Biochemist: What is the target, and where does the binder sit?

Structural biologist: It is region 4 of sigma-70, a bacterial transcription initiation factor, from [Eubacterium] siraeum. A minibinder lays two helices along its largely helical surface, which mixes hydrophobic and charged side chains. Every structure here is computed, and each change in binding is a prediction rather than a measurement.

Biochemist: The target sequence is MTAKEYLSRYHLINIRINQKIDQQRQLRELATNISPSSGGGHSSGVSDKVGTAVAKIATLEQEINAEIDELIRVKAEIERTVSAVSDERLRLILIARYINCKTFEYIACEMHYSYKQICRLHGKALLRMQDVLECPIASVI

The starting binder is DDEEEGKSVVESAKKRMKQLEEERKELKKKLEKVIEKIEKKIEKGGPVTPEDIFQFAVLIFLIILIANTYPKLAKLLKILQ

Co-folded model of the target and the binder:
Amino acid sequence: MTAKEYLSRYHLINIRINQKIDQQRQLRELATNISPSSGGGHSSGVSDKVGTAVAKIATLEQEINAEIDELIRVKAEIERTVSAVSDERLRLILIARYINCKTFEYIACEMHYSYKQICRLHGKALLRMQDVLECPIASVI
Amino acid sequence: DDEEEGKSVVESAKKRMKQLEEERKELKKKLEKVIEKIEKKIEKGGPVTPEDIFQFAVLIFLIILIANTYPKLAKLLKILQ
Repeated sequence: MTAKEYLSRYHLINIRINQKIDQQRQLRELATNISPSSGGGHSSGVSDKVGTAVAKIATLEQEINAEIDELIRVKAEIERTVSAVSDERLRLILIARYINCKTFEYIACEMHYSYKQICRLHGKALLRMQDVLECPIASVI
Repeated sequence: DDEEEGKSVVESAKKRMKQLEEERKELKKKLEKVIEKIEKKIEKGGPVTPEDIFQFAVLIFLIILIANTYPKLAKLLKILQ
């Protein structure tokens, strides 16, 4: 696993959570906007669609809850791993980028560096993260 | 920001909580209408149909599911702040 792939897990889990919540909302709208018209005298087909939607909603609820728990766990894990990087500037860039989801332009302004300097430091930060991921010395002690 | 990288998890969670709260209010309004429908049927001595009971059960179930998700998002926001 590359350092960038490792660090990107937090944002990706958040995207998955949002997609599942959106899918669940669409299914909730389906389940409640299928009118059970009393004048409809109509089919088990409507009841089957609502039942199918409700079953999918329940499955998504379990998945969403698990993904939220995973998101919290992964944030803490990444923060611990980043803390093993000795250079404070690199740690600040990694947290701002991968936890706080800031753009490189924003980070450059906040830290009073040029955009080019931030991109160079970010590349260095990824190399140091790769070293930490391949040899996590702190867990041995 | 025109990329997903500029969008924070905090802003995403806040948006989701707002959307869930709005949906919860909508579901409560639908539930109140179903309750009124059932009450009027009982007052008239008419039958409460299986469809009425099913609609009521679906709405209760959906409100409970939102009630389970909302505290987790709120806890997430507390941790992120």

Each variant is compared with the running best, initially this design. What does Glu23Ile, in the binder's first helix, do?

Structural biologist: It is predicted to impair binding severely. Glu23 lies against target Arg28 and forms a salt bridge with it. Isoleucine cannot pair with that charge, which may be why no reliable pose emerges.

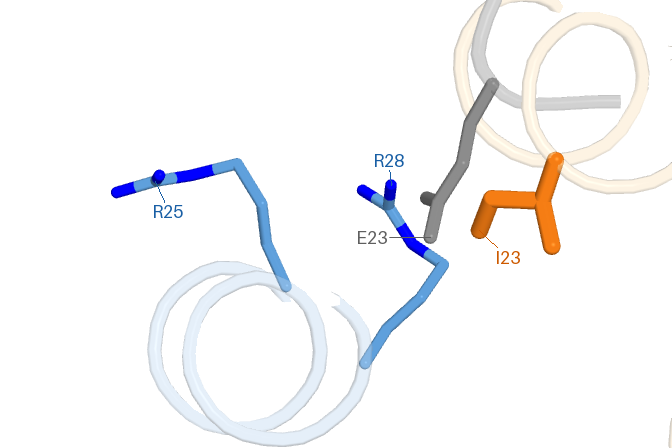
Glu23Ile near target Arg25 and Arg28, with the old side chain gray, the new one orange and target residues blue. Throughout, dashed lines are the polar contacts of just the one model drawn; some don't hold up in repeat predictions, and the text doesn't count them.

Biochemist: What about Glu4Thr and Glu5Trp in the N-terminal loop, with Leu62Asp and Thr69Ile in the second helix?

Structural biologist: The variant ranks far worse and cannot be placed confidently. The glutamates hardly engage the target, whereas Leu62 rests on its Arg28 and Ile57, and Thr69 hydrogen-bonds to its Glu61. Charge replacing Leu62 is one suspect among four.

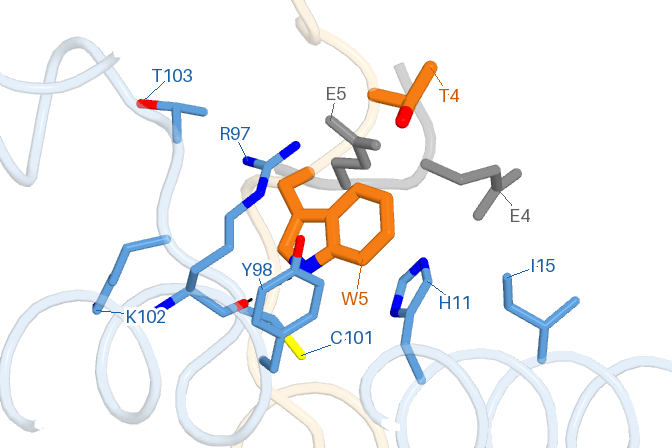
Glu5Trp and Glu4Thr, with target His11, Arg97 and Cys101.

Biochemist: And Leu62Lys alone?

Structural biologist: Predicted binding is much weaker, again without a trustworthy pose. Leucine suits target Ile57 and the hydrocarbon stem of Arg28; lysine presumably brings charge into a spot that prefers a nonpolar group.

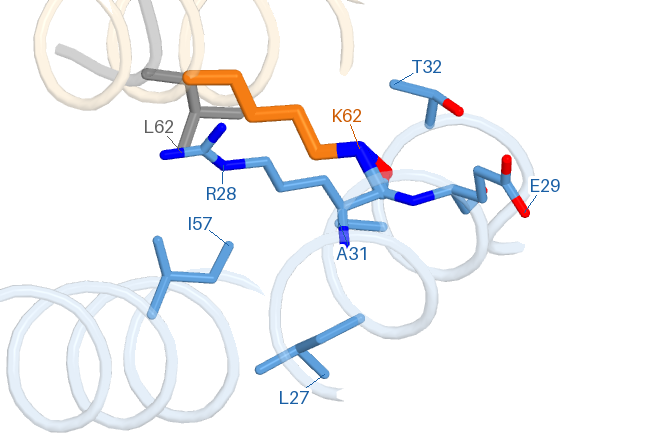
Leu62Lys among target Arg28, Ala31, Thr32 and Ile57.

Biochemist: How do Val9Pro and Arg16Met fare in the first helix?

Structural biologist: The ranking hardly moves, so neither is kept. Proline covers target Tyr10 and Asn14 as valine does, and binder Ser8 gains contact with target Cys101. Methionine still lies on target Asn18 and Ile21, but gives up arginine's hydrogen bond to Asn18 and salt bridge to Asp22.

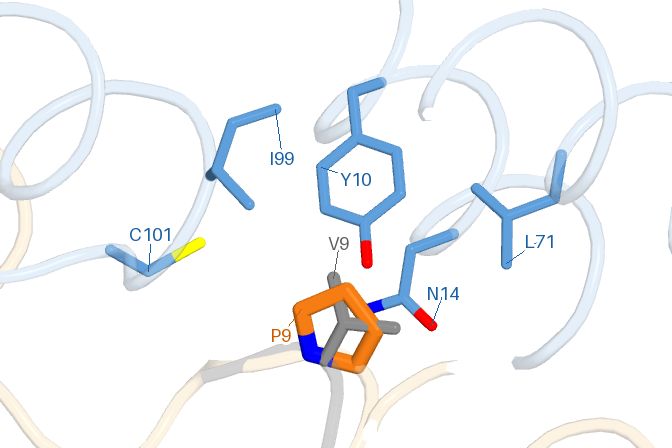
Val9Pro beside target Tyr10, Asn14 and Leu71.

Biochemist: Along the same helix, what of Val9His, Ser12Asn, Gln19His and Leu27Glu?

Structural biologist: They are strongly disfavored by the calculation, with no dependable pose. Gln19 and Leu27 make little contact, but Val9 sits on target Tyr10 and Asn14, and Ser12 hydrogen-bonds to Asn18. Larger replacements might crowd that patch.

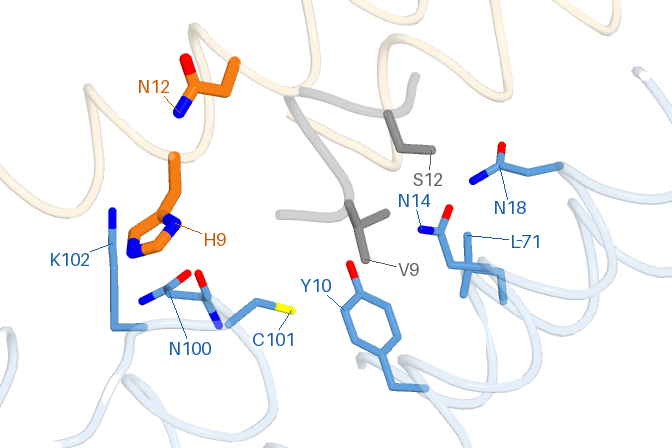
Val9His and Ser12Asn laid onto the earlier design's pose, near target Tyr10, Asn14 and Asn18.

Biochemist: What does Leu20Arg do in that helix?

Structural biologist: Predicted binding is about the same, and it is left out. Leucine only grazes target Arg28. Arginine adds a hydrogen bond to target Gln24 and a salt bridge to Glu61, but approaches Arg28's like charge, while binder Arg16 loses its bridge to Asp22. These effects may cancel.

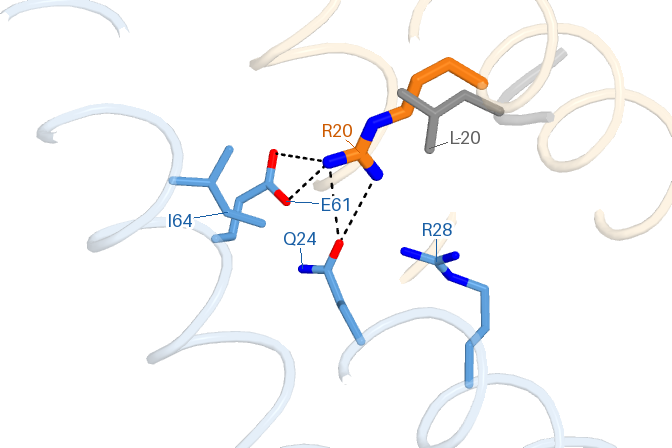
Leu20Arg with target Gln24, Arg28 and Glu61.

Biochemist: And Gly6Val in the loop, with Gln55Leu, Phe61Leu and Leu76Val in the second helix?

Structural biologist: That set is expected to hurt badly, and gives no convincing pose. Gly6 and Gln55 are marginal, but Phe61 covers target Val54 and Ala58, and Leu76 covers Leu71 and Ile72. Shrinking both could leave hydrophobic gaps.

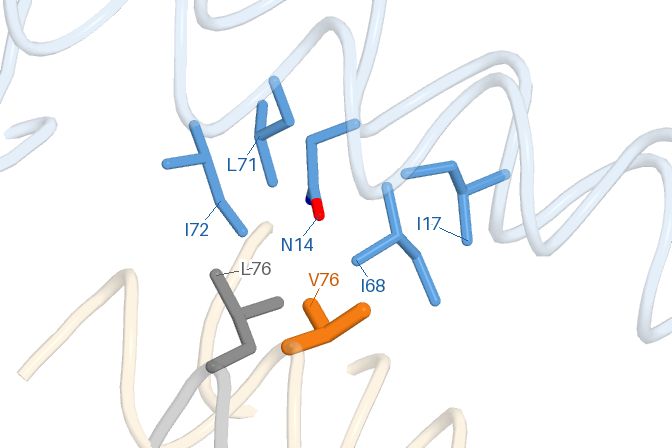
Leu76Val near target Ile68, Leu71 and Ile72.

Biochemist: How about Glu4Arg, Ser8Leu, Leu20Lys and Phe54Ile?

Structural biologist: They rank worse. The loop substitutions make little contact. Lys20 hydrogen-bonds to target Gln24, but Ile54 only brushes target Val50, where phenylalanine packs. Binder Leu65 and Ile66 lose their hold on target Ile57 and Arg28, respectively, so the cost may be spread out.

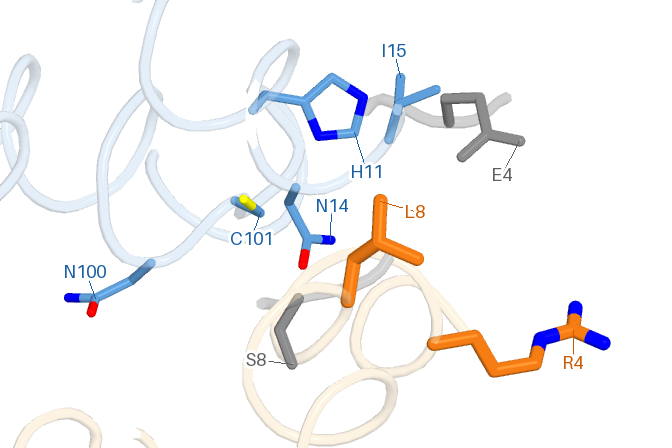
Ser8Leu and Glu4Arg, with target His11, Asn14 and Cys101.

Biochemist: What does Phe54Leu do by itself, early in the second helix?

Structural biologist: It is predicted to improve binding, and becomes the running best. Leucine keeps target Val50 and adds Ser47, while binder Val58 settles on target Ala31, although binder Lys30 loses a hydrogen bond to Thr32. The smaller side chain may seat the helix better.

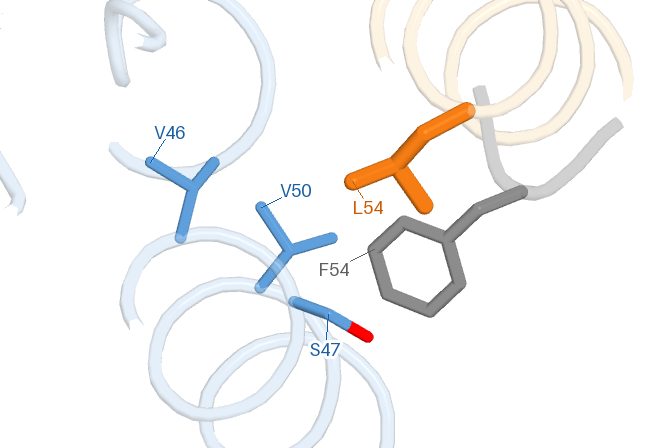
Phe54Leu beside target Val46, Ser47 and Val50.

Biochemist: On that background, what of Asp1Glu, Glu4Asp, Glu51Asn and Leu62Glu?

Structural biologist: Predicted binding is far weaker. Glu62 stays on target Arg28 and hydrogen-bonds to Thr32, but binder Glu23 no longer packs against Arg28. Positions 1 and 51 also slip from target Lys4 and Pro36. Every variant charged at 62 fares badly, though only lysine is tested alone.

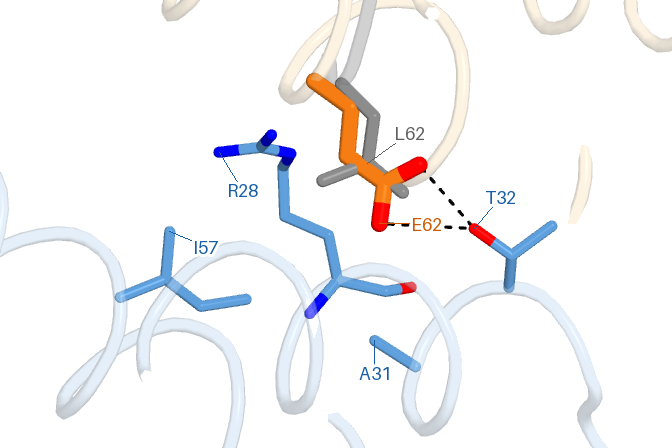
Leu62Glu with target Arg28, Thr32 and Ile57.

Biochemist: And Ser8Phe, Glu51Met, Ile66His and Ile79Tyr?

Structural biologist: The calculation disfavors them heavily. Phe8 finds no steady partner, Met51 trades target Pro36 for Val46, and Tyr79 adds Lys75 to Ile72. His66 scarcely reaches target Arg28, which isoleucine covers, and binder Glu23 loses its packing there too. Uncovering Arg28 may outweigh the gains.

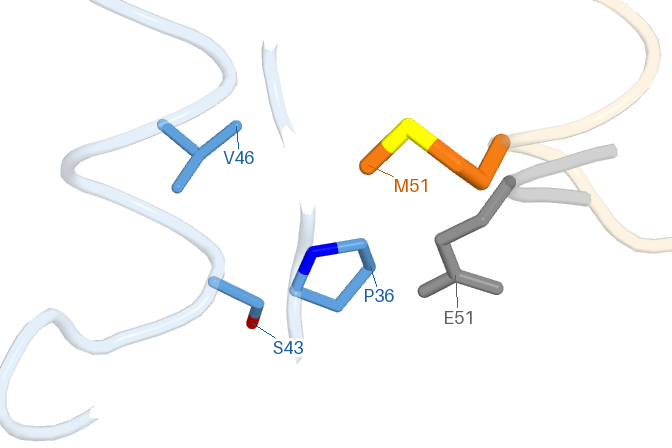
Glu51Met near target Pro36, Ser43 and Val46.

Biochemist: What about Glu4Arg, Glu51Leu, Leu54Val and Val58Ile?

Structural biologist: They rank about level and are not kept. Arg4 has no steady partner, and Leu51 keeps target Pro36. Val54 lets go of target Ser47 and Val50, but Ile58 now reaches Val50 as well as Ala31, perhaps compensating.

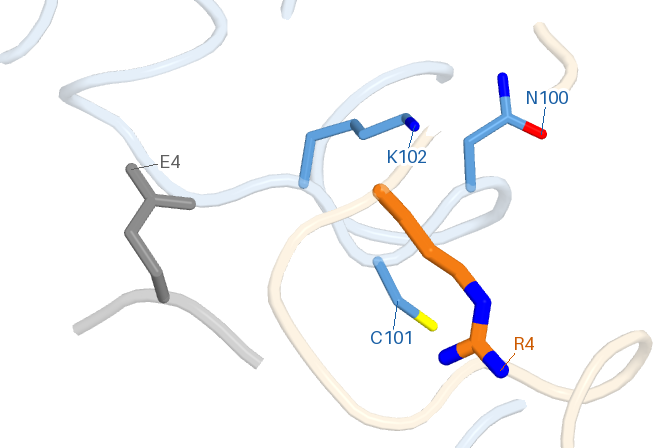
Glu4Arg near target Asn100, Cys101 and Lys102, with the old binder laid onto the new pose.

Biochemist: In the loops, what do Asp1Asn, Asp2Asn, Glu4Ile and Pro47Glu do?

Structural biologist: Predicted binding is essentially unchanged, so the running best stands. Positions 1 and 2 lose their packing on target Lys4 and Phe104, Ile4 picks up His11, and 47 stays uninvolved. These terminal contacts seem exchangeable.

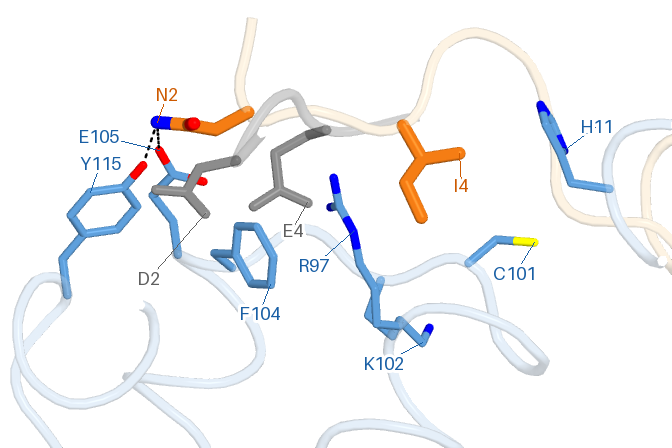
Asp2Asn and Glu4Ile near target His11, Arg97 and Phe104, with the old binder laid onto the new pose.

Biochemist: And Asp2Gly with Lys30Glu, in the first helix?

Structural biologist: The pair is expected neither to help nor to hurt, and is dropped. Position 2 leaves target Phe104, and position 30 loses its faint contact with Thr32 and Asn33. Neither appears to contribute much.

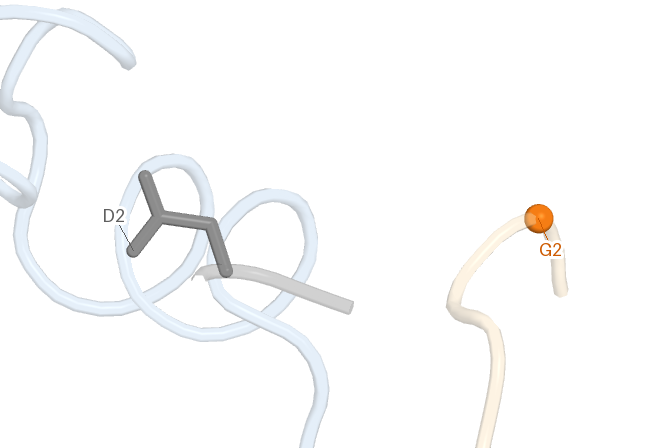
Asp2Gly, with the old binder laid onto the new pose and no target residue close enough to draw.

Biochemist: How do Glu3Tyr, Glu23Tyr, Leu65Val and Leu73Ile fare?

Structural biologist: They are predicted to impair binding. Tyr3 gains packing on target Arg97 and Cys101, while Val65 and Ile73 keep their predecessors' contacts. Tyr23 still lies on target Arg28 but cannot form the salt bridge, a plausible cost given Glu23Ile.

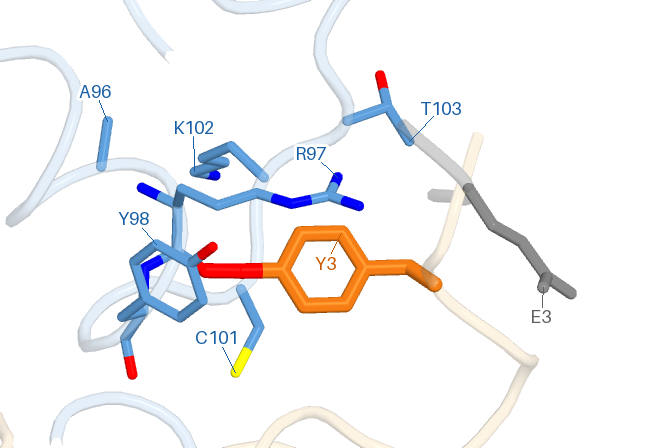
Glu3Tyr near target Arg97 and Cys101, with the old binder laid onto the new pose.

Biochemist: What of Glu4Asp, Leu54Phe, Leu59Ala and Phe61Trp?

Structural biologist: Predicted binding is weaker. Trp61 keeps target Val54 and Ile57, while Asp4 and Ala59 shed only marginal contacts. Restoring Phe54 loses target Ser47 and undoes a favored mutation, which may account for the decline.

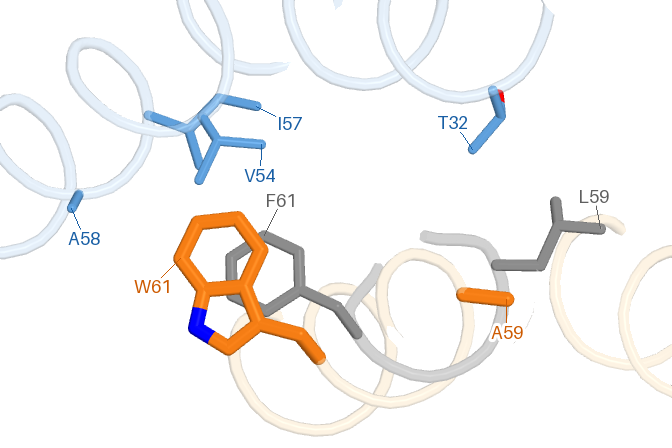
Phe61Trp and Leu59Ala, with target Thr32, Val54 and Ile57.

Biochemist: And Lys7Met in the loop, with Thr69Leu in the second helix?

Structural biologist: The pair ranks better, and both join the running best. Met7 loses lysine's faint contacts with target His11 and Cys101. Leu69 gives up the hydrogen bond to target Glu61 and merely skims Gln24, Glu61, Ile64 and Asn65. The contacts don't explain this gain.

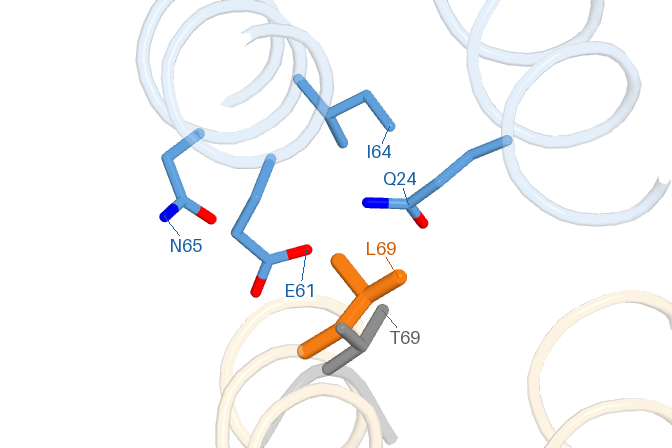
Thr69Leu among target Gln24, Glu61, Ile64 and Asn65.

Biochemist: What do Gly6Leu, Val9Pro, Leu65Thr and Asn68Arg do?

Structural biologist: They are expected to help, and all are carried forward. Leu6 lies on target His11, and Pro9 adds Leu71 to Tyr10 and Asn14. Thr65 loosens contact with target Ile57 and Glu61, while Arg68 forms a salt bridge with Glu61, which asparagine hardly reaches. Binder Ser12 and the Met7 backbone gain hydrogen bonds to target Asn14. No single mutation can take the credit.

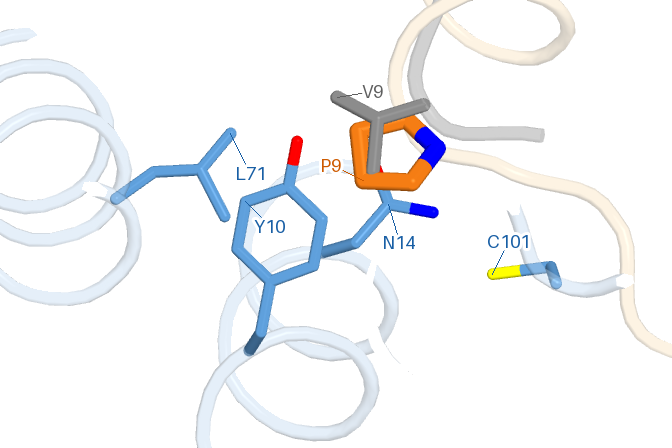
Val9Pro with target Tyr10, Asn14, Leu71 and Cys101.

Biochemist: Which design is best overall?

Structural biologist: The one combining Gly6Leu, Lys7Met, Val9Pro, Phe54Leu, Leu65Thr, Asn68Arg and Thr69Leu. It ranks far better than the start, with a confidently predicted interface.

Its sequence is DDEEELMSPVESAKKRMKQLEEERKELKKKLEKVIEKIEKKIEKGGPVTPEDILQFAVLIFLIITIARLYPKLAKLLKILQ

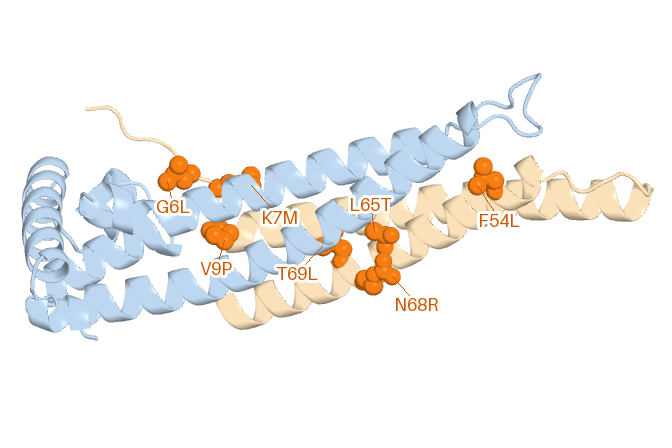
The whole final complex, target pale blue and binder pale orange, with side chains that differ from the start as orange spheres.

Biochemist: So what does this target want from a binder?

Structural biologist: The predictions favor surrounding target Arg28 with an acid at binder position 23 and nonpolar side chains at 62 and 66. They prefer leucine to phenylalanine at 54, although its direct contacts do not persist in the final model.

Evidence from combined mutations is less certain. It favors keeping binder Phe61 on target Val54 and Ile57, and Leu76 on Ile68, Leu71 and Ile72. Compact Pro9 and Ser12 suit the patch around target Tyr10, Asn14 and Asn18, with Leu6 covering His11 and Arg68 pairing with Glu61. The binder's extreme N-terminus and position 30 look tolerant.

The calculations argue most directly against charge at 62 and losing the acid at 23, and more tentatively against enlarging 9 and 12 or shrinking 61 and 76 together.